Target, methyltransferase type 11 (possibly a single domain of it): MVEIFKTDISTEKEAKKVKRKLENLFPDYKINFDLEDCDNILRLENNYIDISLVISVLTEHKIEWLGD

Starting binder, a nanobody numbered sequentially along its chain: QVQLVESGGGLVQTGGSLRLSCAASGRTFSISGMGWFRQAPGKEREFVSSILVSDGNTFYANSVKGRFTISRDNAKNTVYLQMNSLKAEDTAVYYCAAWELEYGRNRLTLKDNYWGQGTQVTVSS

Predicted structure:
């Protein structure tokens, strides 16, 4: 499954920091940012993704899960 | 608004235990989750543990699993972090956090978040 989040993470420097934090917590997730998107998209890919947990570990940032 | 007050930090030897407390006051009805983060000098703040208000589900960073336990007293709007088998690497300022999530139109948004002042935990050998 693929889950998409709108974020306020707008720089490559900050995106790399957040990616490392997420990799440490979720070693099986594929984690990518699309900073060319005006919404500063965070894309997560795994068999299962716990949406509330992802948001809870990123409470230092503005973050919104974009469901389908 | 919500105010968070941490207590229970201190100096402890390796292998020892501490119990941190975080009391929430104010408009606590809307809190969706609470948890703990920590920051060692010169490092970024990192997630430690969280508990969801709705179902009590708990989550832990891998570095603390099996040693730390988060719990919540619903009647007091208080969360605890029981820290056992403490290591030098656990030395940090521990921050309590609380957050509000809003679900609507197939979206889940972090609406608000709150932080305590931090409490120092120092683990000496």
């Amino acid at each position: 499954m693929v889950e998409i989040f709108k974020t306020d993470i707008s720089t490559e420097k900050e995106a790399k920091k957040v990616k490392r934090k997420l990799e440490n917590l979720f070693p099986d997730y594929k984690i990518n940012f699309d900073l060319e998107d005006c919404d500063n998209i965070l894309r997560l890919e795994n068999n299962y993704i716990d949406i509330s947990l992802v948001i809870s570990v990123l409470t230092e940032h503005k973050i919104e899960w974009l469901g389908d | 608004q919500v105010q968070l007050v941490e207590s229970g930090g201190g100096l402890v030897q390796t292998g020892g235990s501490l119990r941190l407390s975080c009391a929430a006051s104010g408009r606590t009805f809307s809190i969706s989750g609470m948890g703990w983060f920590r920051q060692a000098p010169g490092k970024e703040r990192e997630f430690v543990s969280s508990i969801l208000v709705s179902d009590g589900n708990t989550f832990y960073a891998n570095s603390v699993k099996g040693r730390f336990t988060i719990s919540r007293d619903n009647a007091k709007n208080t969360v605890y972090l029981q820290m056992n088998s403490l290591k030098a690497e656990d030395t940090a300022v521990y921050y309590c956090a609380a957050w509000e999530l809003e679900y609507g139109r197939n979206r889940l948004t972090l609406k608000d978040n709150y932080w305590g002042q931090g409490t120092q935990v120092t683990v000496s050998s």

The site covered the target's helical residues I51 to V57, the adjoining loop, the I63 to L66 strand and the chain end, plus a patch from K17 to F26. The binder's CDR3 paired backbone to backbone with the strand and lay against the helix, CDR2 reached target L53, and framework residues met target K17, K21, L25 and E60. Nothing was measured: all structures and effects came from a prediction model. Each mutant was compared with the template, the best design up to that point.

Predicted binding improved with L108I+N113T, which became the template. In CDR3, I108 kept leucine's backbone hydrogen bond to target W65 and its packing on W65 and I55, but no longer reached I51. T113 kept the hydrogen bond to the backbone of target T59 and added packing there, while binder R107 lost its salt bridge to target E64. This mutant alone could not apportion the gain.

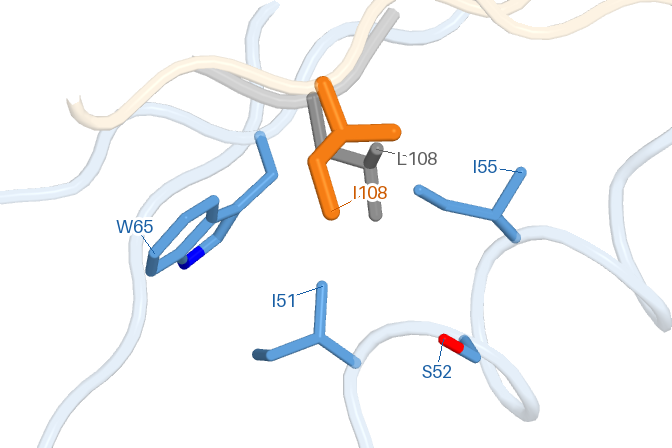
L108I beside target I51, I55 and W65, with the old side chain gray, the new one orange and target residues blue. Each close-up shows one of several predicted models, with close polar atoms joined by dashes; the description keeps to bonds found in a majority of the models.

Our model suggested that W99Y enhanced recognition of the target, and it was carried forward. Both CDR3 aromatics packed on target S56 and T59, and binder F59 gained contact with target L25. The smaller ring may have let the binder settle more snugly against the helix.

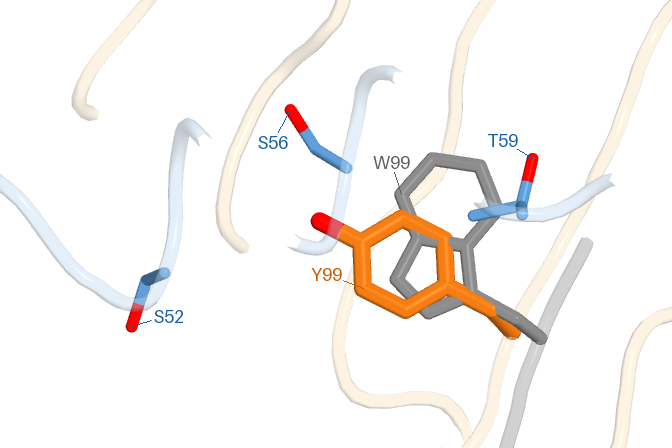
W99Y with target S52, S56 and T59.

Set against the template, S50P was predicted to bind far more weakly. The CDR2 serine had hydrogen-bonded to target S56, whereas proline only packed on it, and binder F59 lost target V57. Removing the hydroxyl and constraining the backbone could both have contributed.

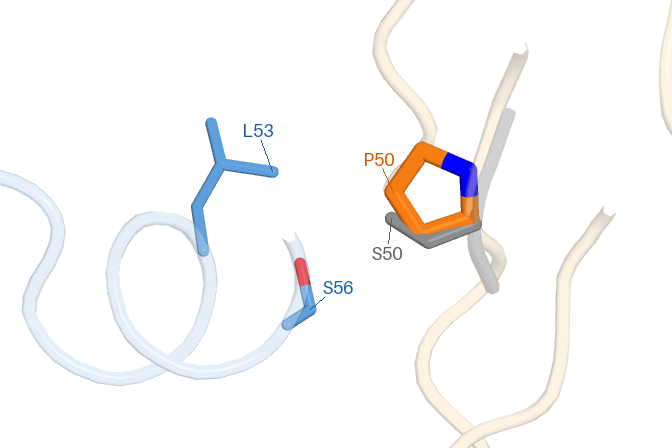
S50P with target L53 and S56.

The computed effect of N106S on binding was unfavorable. Serine kept this CDR3 position's backbone bond and packing with target G67 and added contact with D68. Farther away, however, binder F59 lost target L25, F26 and V57, and binder R107 came near the like-charged target K6, suggesting a shift in how the binder sat.

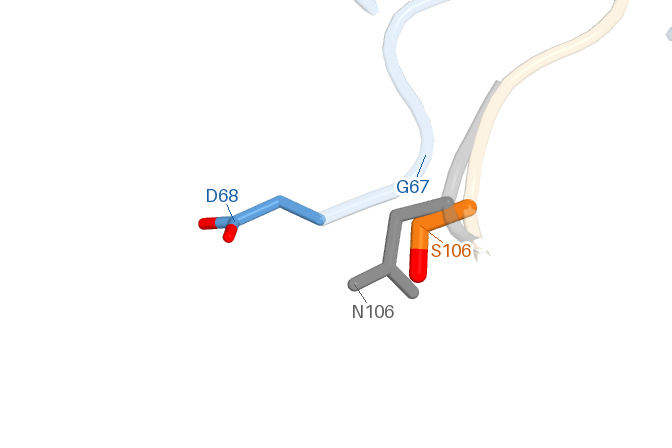
N106S with target G67 and D68.

T109R was evaluated for binding, and the prediction was strongly unfavorable. The CDR3 threonine had hydrogen-bonded to target E64. Arginine packed on E64 but formed no salt bridge despite its opposite charge, and binder F59 lost target V57. A short, well-placed hydroxyl apparently served better than a long cation.

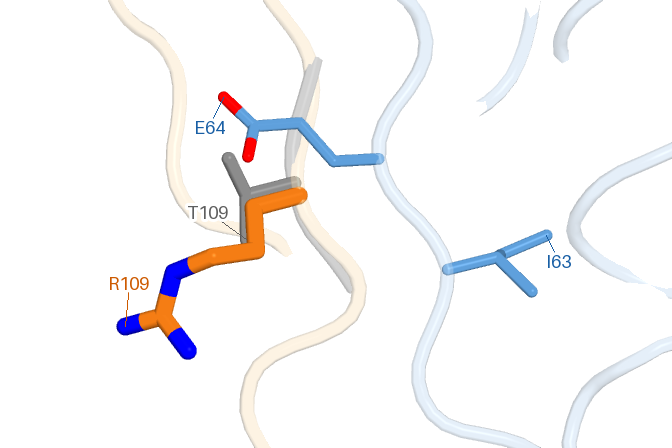
T109R with target I63 and E64.

Modelled binding improved with N57R+F59L, and both CDR2 replacements entered the template. N57 had only grazed target D50 and L53, whereas R57 formed a salt bridge with D50. L59 gave up target V57 but still covered the hydrophobic L25, F26 and L53, and binder L52 gained packing on L53. Binder R45 lost a hydrogen bond to target K21. The new charge pair was a plausible contributor, but was not tested alone.

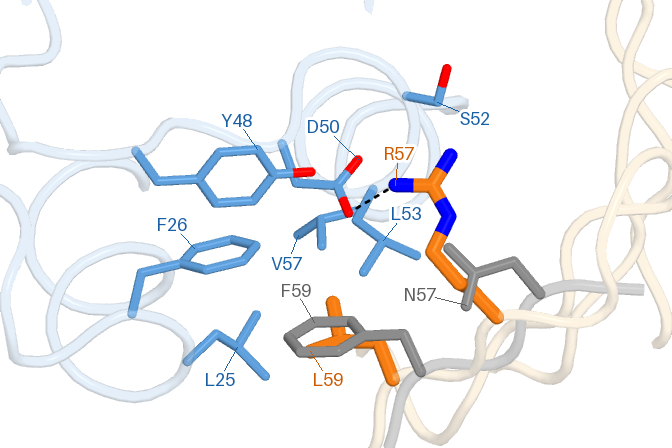
N57R+F59L with target L25, F26, D50, L53 and V57.

The model suggested that L110A severely hindered recognition. Alanine retained the CDR3 backbone bond to target I63 but lost leucine's packing on I55, T59 and I63, and binder T109 lost its bond to target E64. Leucine probably anchored the loop by filling the space between helix and strand.

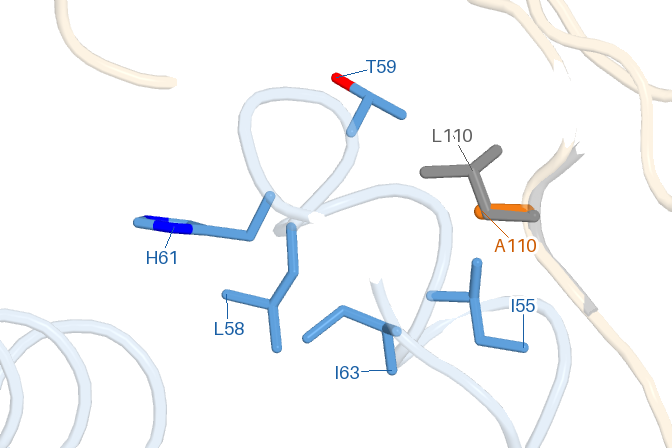
L110A with target I55, T59 and I63.

Against the template, L59P+I108T was far inferior in predicted binding. The model could not place it reliably, so there were no new contacts to read. The pair altered two hydrophobic contact points at once, L59 on target L25, F26 and L53, and I108 on target I55 and W65.

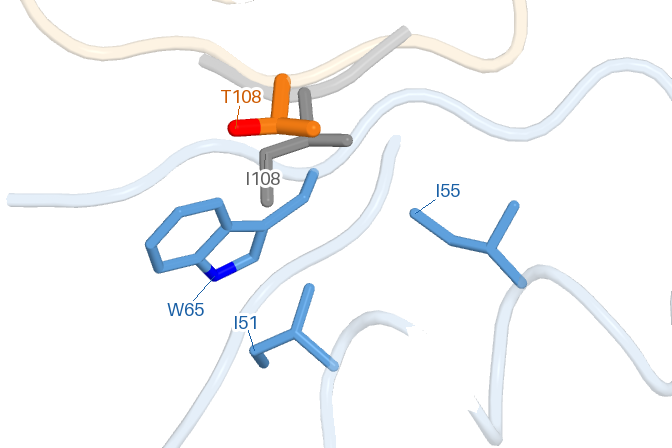
I108T with target I51, I55 and W65.

For R57S+Y99F, the computed effect on binding was about neutral, and the template stayed. S57 gave up the salt bridge to target D50, F99 packed on target S56 and T59 as tyrosine had, and binder L101 gained target S52. Unless the replacements offset each other, neither the bridge nor the tyrosine hydroxyl was essential.

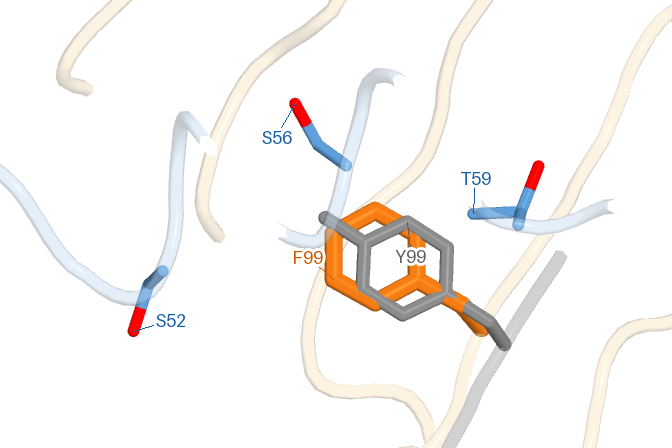
Y99F with target S52, S56 and T59.

The prediction for R107W+T113F was strongly unfavorable for binding, and no dependable complex emerged. In CDR3, R107 had packed on target E64 and L66 and hydrogen-bonded to the G67 backbone, while T113 had sat against target T59. Bulky rings may have fitted poorly at either polar position.

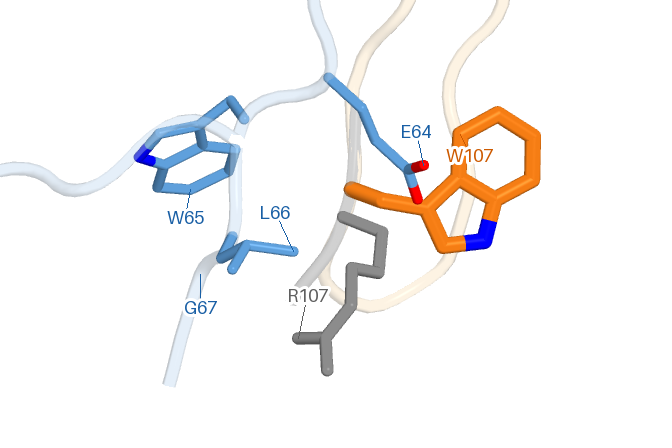
R107W with target E64, W65, L66 and G67.

Predicted binding worsened with T113N, a return to the starting residue. This isolated a preference for threonine and suggested that it had contributed to the earlier double mutant's gain. The contacts did not explain why, since here both residues packed on target T59 and bonded to its backbone.

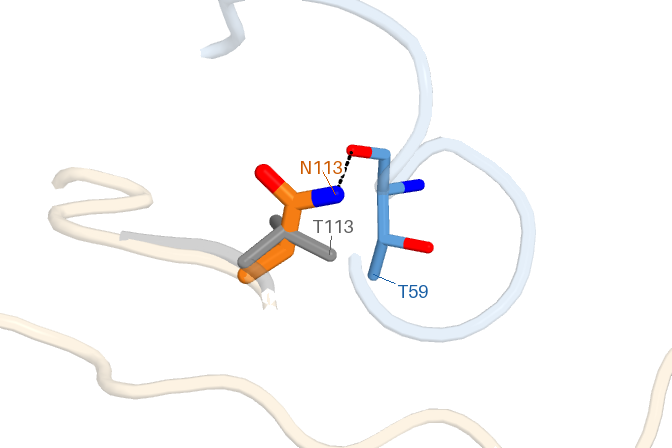
T113N with target T59.

Our model suggested that N106R+I108T greatly hindered recognition. Both backbone bonds survived, but R106 packed on target D68 instead of G67, without a salt bridge. T108 and binder L110 both lost target I55, and binder T109 lost its bond to target E64. A polar threonine may have suited the hydrophobic helix face poorly, though arginine could have shared the blame.

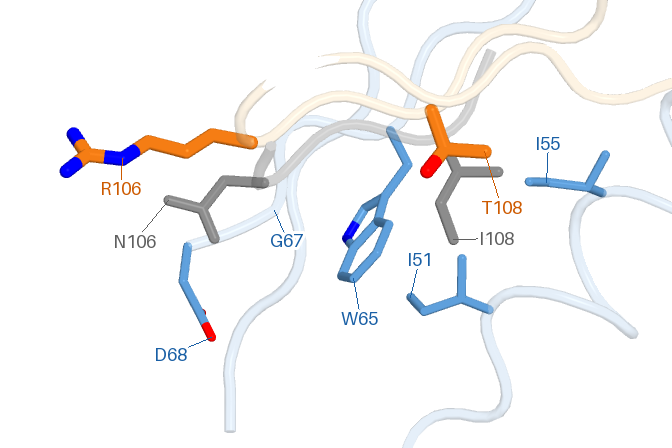
N106R+I108T with target I55, W65, G67 and D68.

Compared with the template, Y99E+T109E was inferior in modelled binding. E99 touched target S56 but not T59. E109 lost the hydrogen bond to target E64, and binder R107 no longer packed there. Losing the ring and setting one carboxylate beside another were both plausible costs.

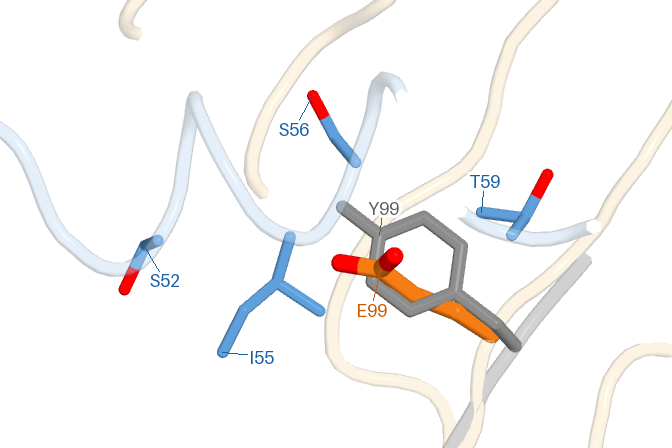
Y99E with target S52, I55, S56 and T59.

The computed effect of R57W+I108L on binding was strongly unfavorable, with no trustworthy docking arrangement. Leucine at 108 had been accommodated in the starting design, which cast suspicion on the large tryptophan replacing the partner of target D50, without proving it responsible.

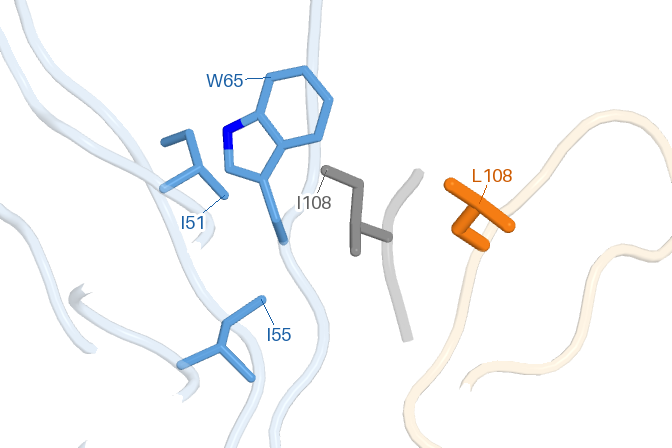
I108L, with the mutant laid onto the earlier design's pose, beside target I51, I55 and W65.

On evaluation, Y99K+L110I was predicted to be strongly unfavorable for binding. K99 traded target S56 for I55, and I110 kept target I55 and I63 but lost T59. Binder F37 and W115 gained contact with T59, while binder R107 lost target L66 and T109 its bond to E64. The charge at 99 or the altered branching at 110 may have unseated CDR3.

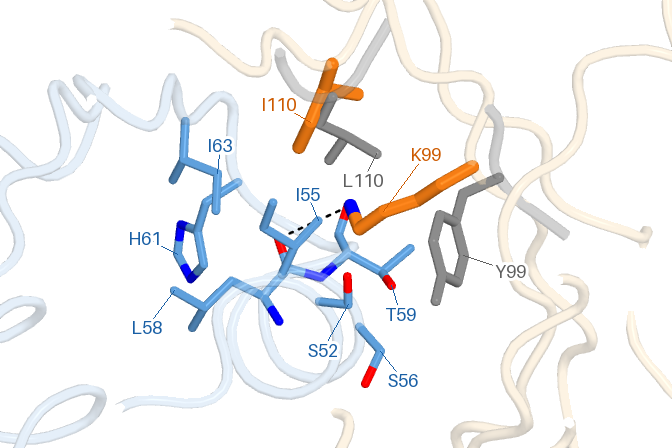
Y99K+L110I with target I55, S56, T59 and I63.

Binding was predicted to worsen with Y103A. This CDR3 tyrosine had only brushed target S52, and alanine made no consistent contact. So little interface hardly explained the loss; the ring may have supported the loop's shape.

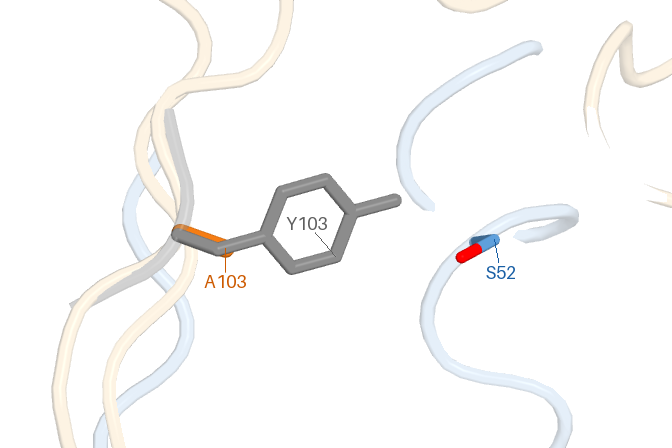
Y103A with target S52.

The model suggested that R57L+I108V markedly hindered recognition. L57 exchanged the salt bridge to target D50 for packing on L53, and binder L59 lost target L25. V108 kept isoleucine's contacts. Since an earlier mutant had lost the bridge with no net penalty, a hydrophobic residue near D50 or reduced bulk at 108 may have mattered more.

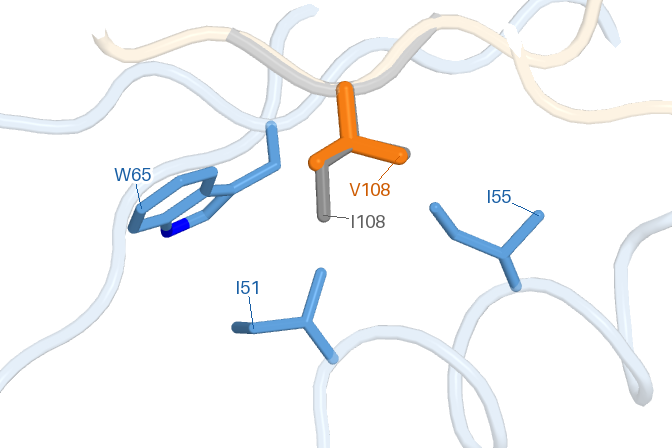
I108V with target I51, I55 and W65.

Set against the template, Y99I+I108L was inferior in predicted binding. L108 matched isoleucine's contacts, but I99 lost target T59 and binder W115 lost target E60. New contacts from binder F37 to target T59 and binder R57 to target Y48 did not compensate. The result fitted a preference for a ring at 99, without isolating it.

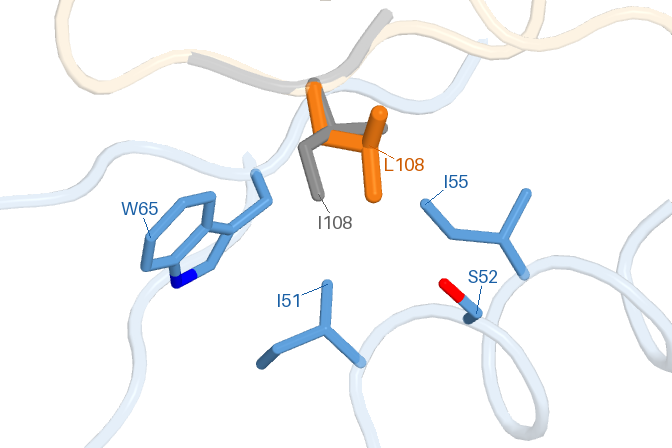
I108L with target I51, S52, I55 and W65.

The best design overall was L108I+N113T+W99Y+N57R+F59L, with a confidently modelled interface and far better predicted binding than the start: QVQLVESGGGLVQTGGSLRLSCAASGRTFSISGMGWFRQAPGKEREFVSSILVSDGRTLYANSVKGRFTISRDNAKNTVYLQMNSLKAEDTAVYYCAAYELEYGRNRITLKDTYWGQGTQVTVSS

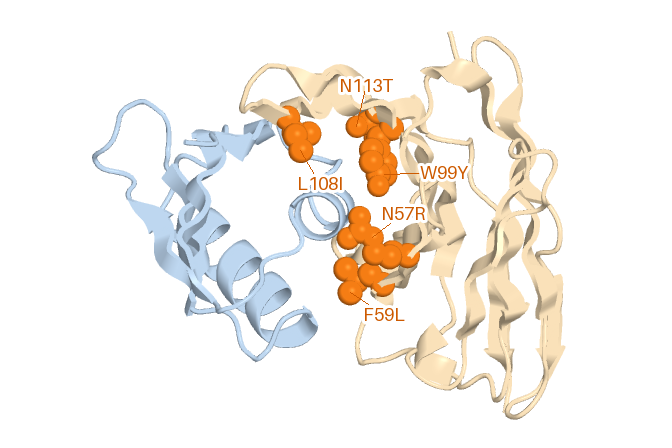
The final complex, with the target pale blue, the binder pale orange and side chains that differ from the start as orange spheres.

The predictions favored a CDR3 whose backbone paired with target I63, W65 and G67 through binder positions 110, 108 and 106, with L110 and I108 supplying hydrophobic bulk against target I55. Around this core, they favored small hydroxyl-bearing residues: binder S50 for target S56, T109 for target E64 and T113 for target T59. Binder position 99 did best with a single aromatic ring over target S56 and T59, and N106, R107 and Y103 were best retained. In CDR2, the favored design put L59 on target L25, F26 and L53, and R57 beside target D50, although serine at 57 held level alongside F99.

The predictions disfavored proline at binder position 50, alanine at 110 and long charged residues at 109. On the weaker evidence of paired replacements, they also argued against non-aromatic residues at 99, smaller residues at 108, hydrophobic residues at 57 and bulky rings at 107 or 113.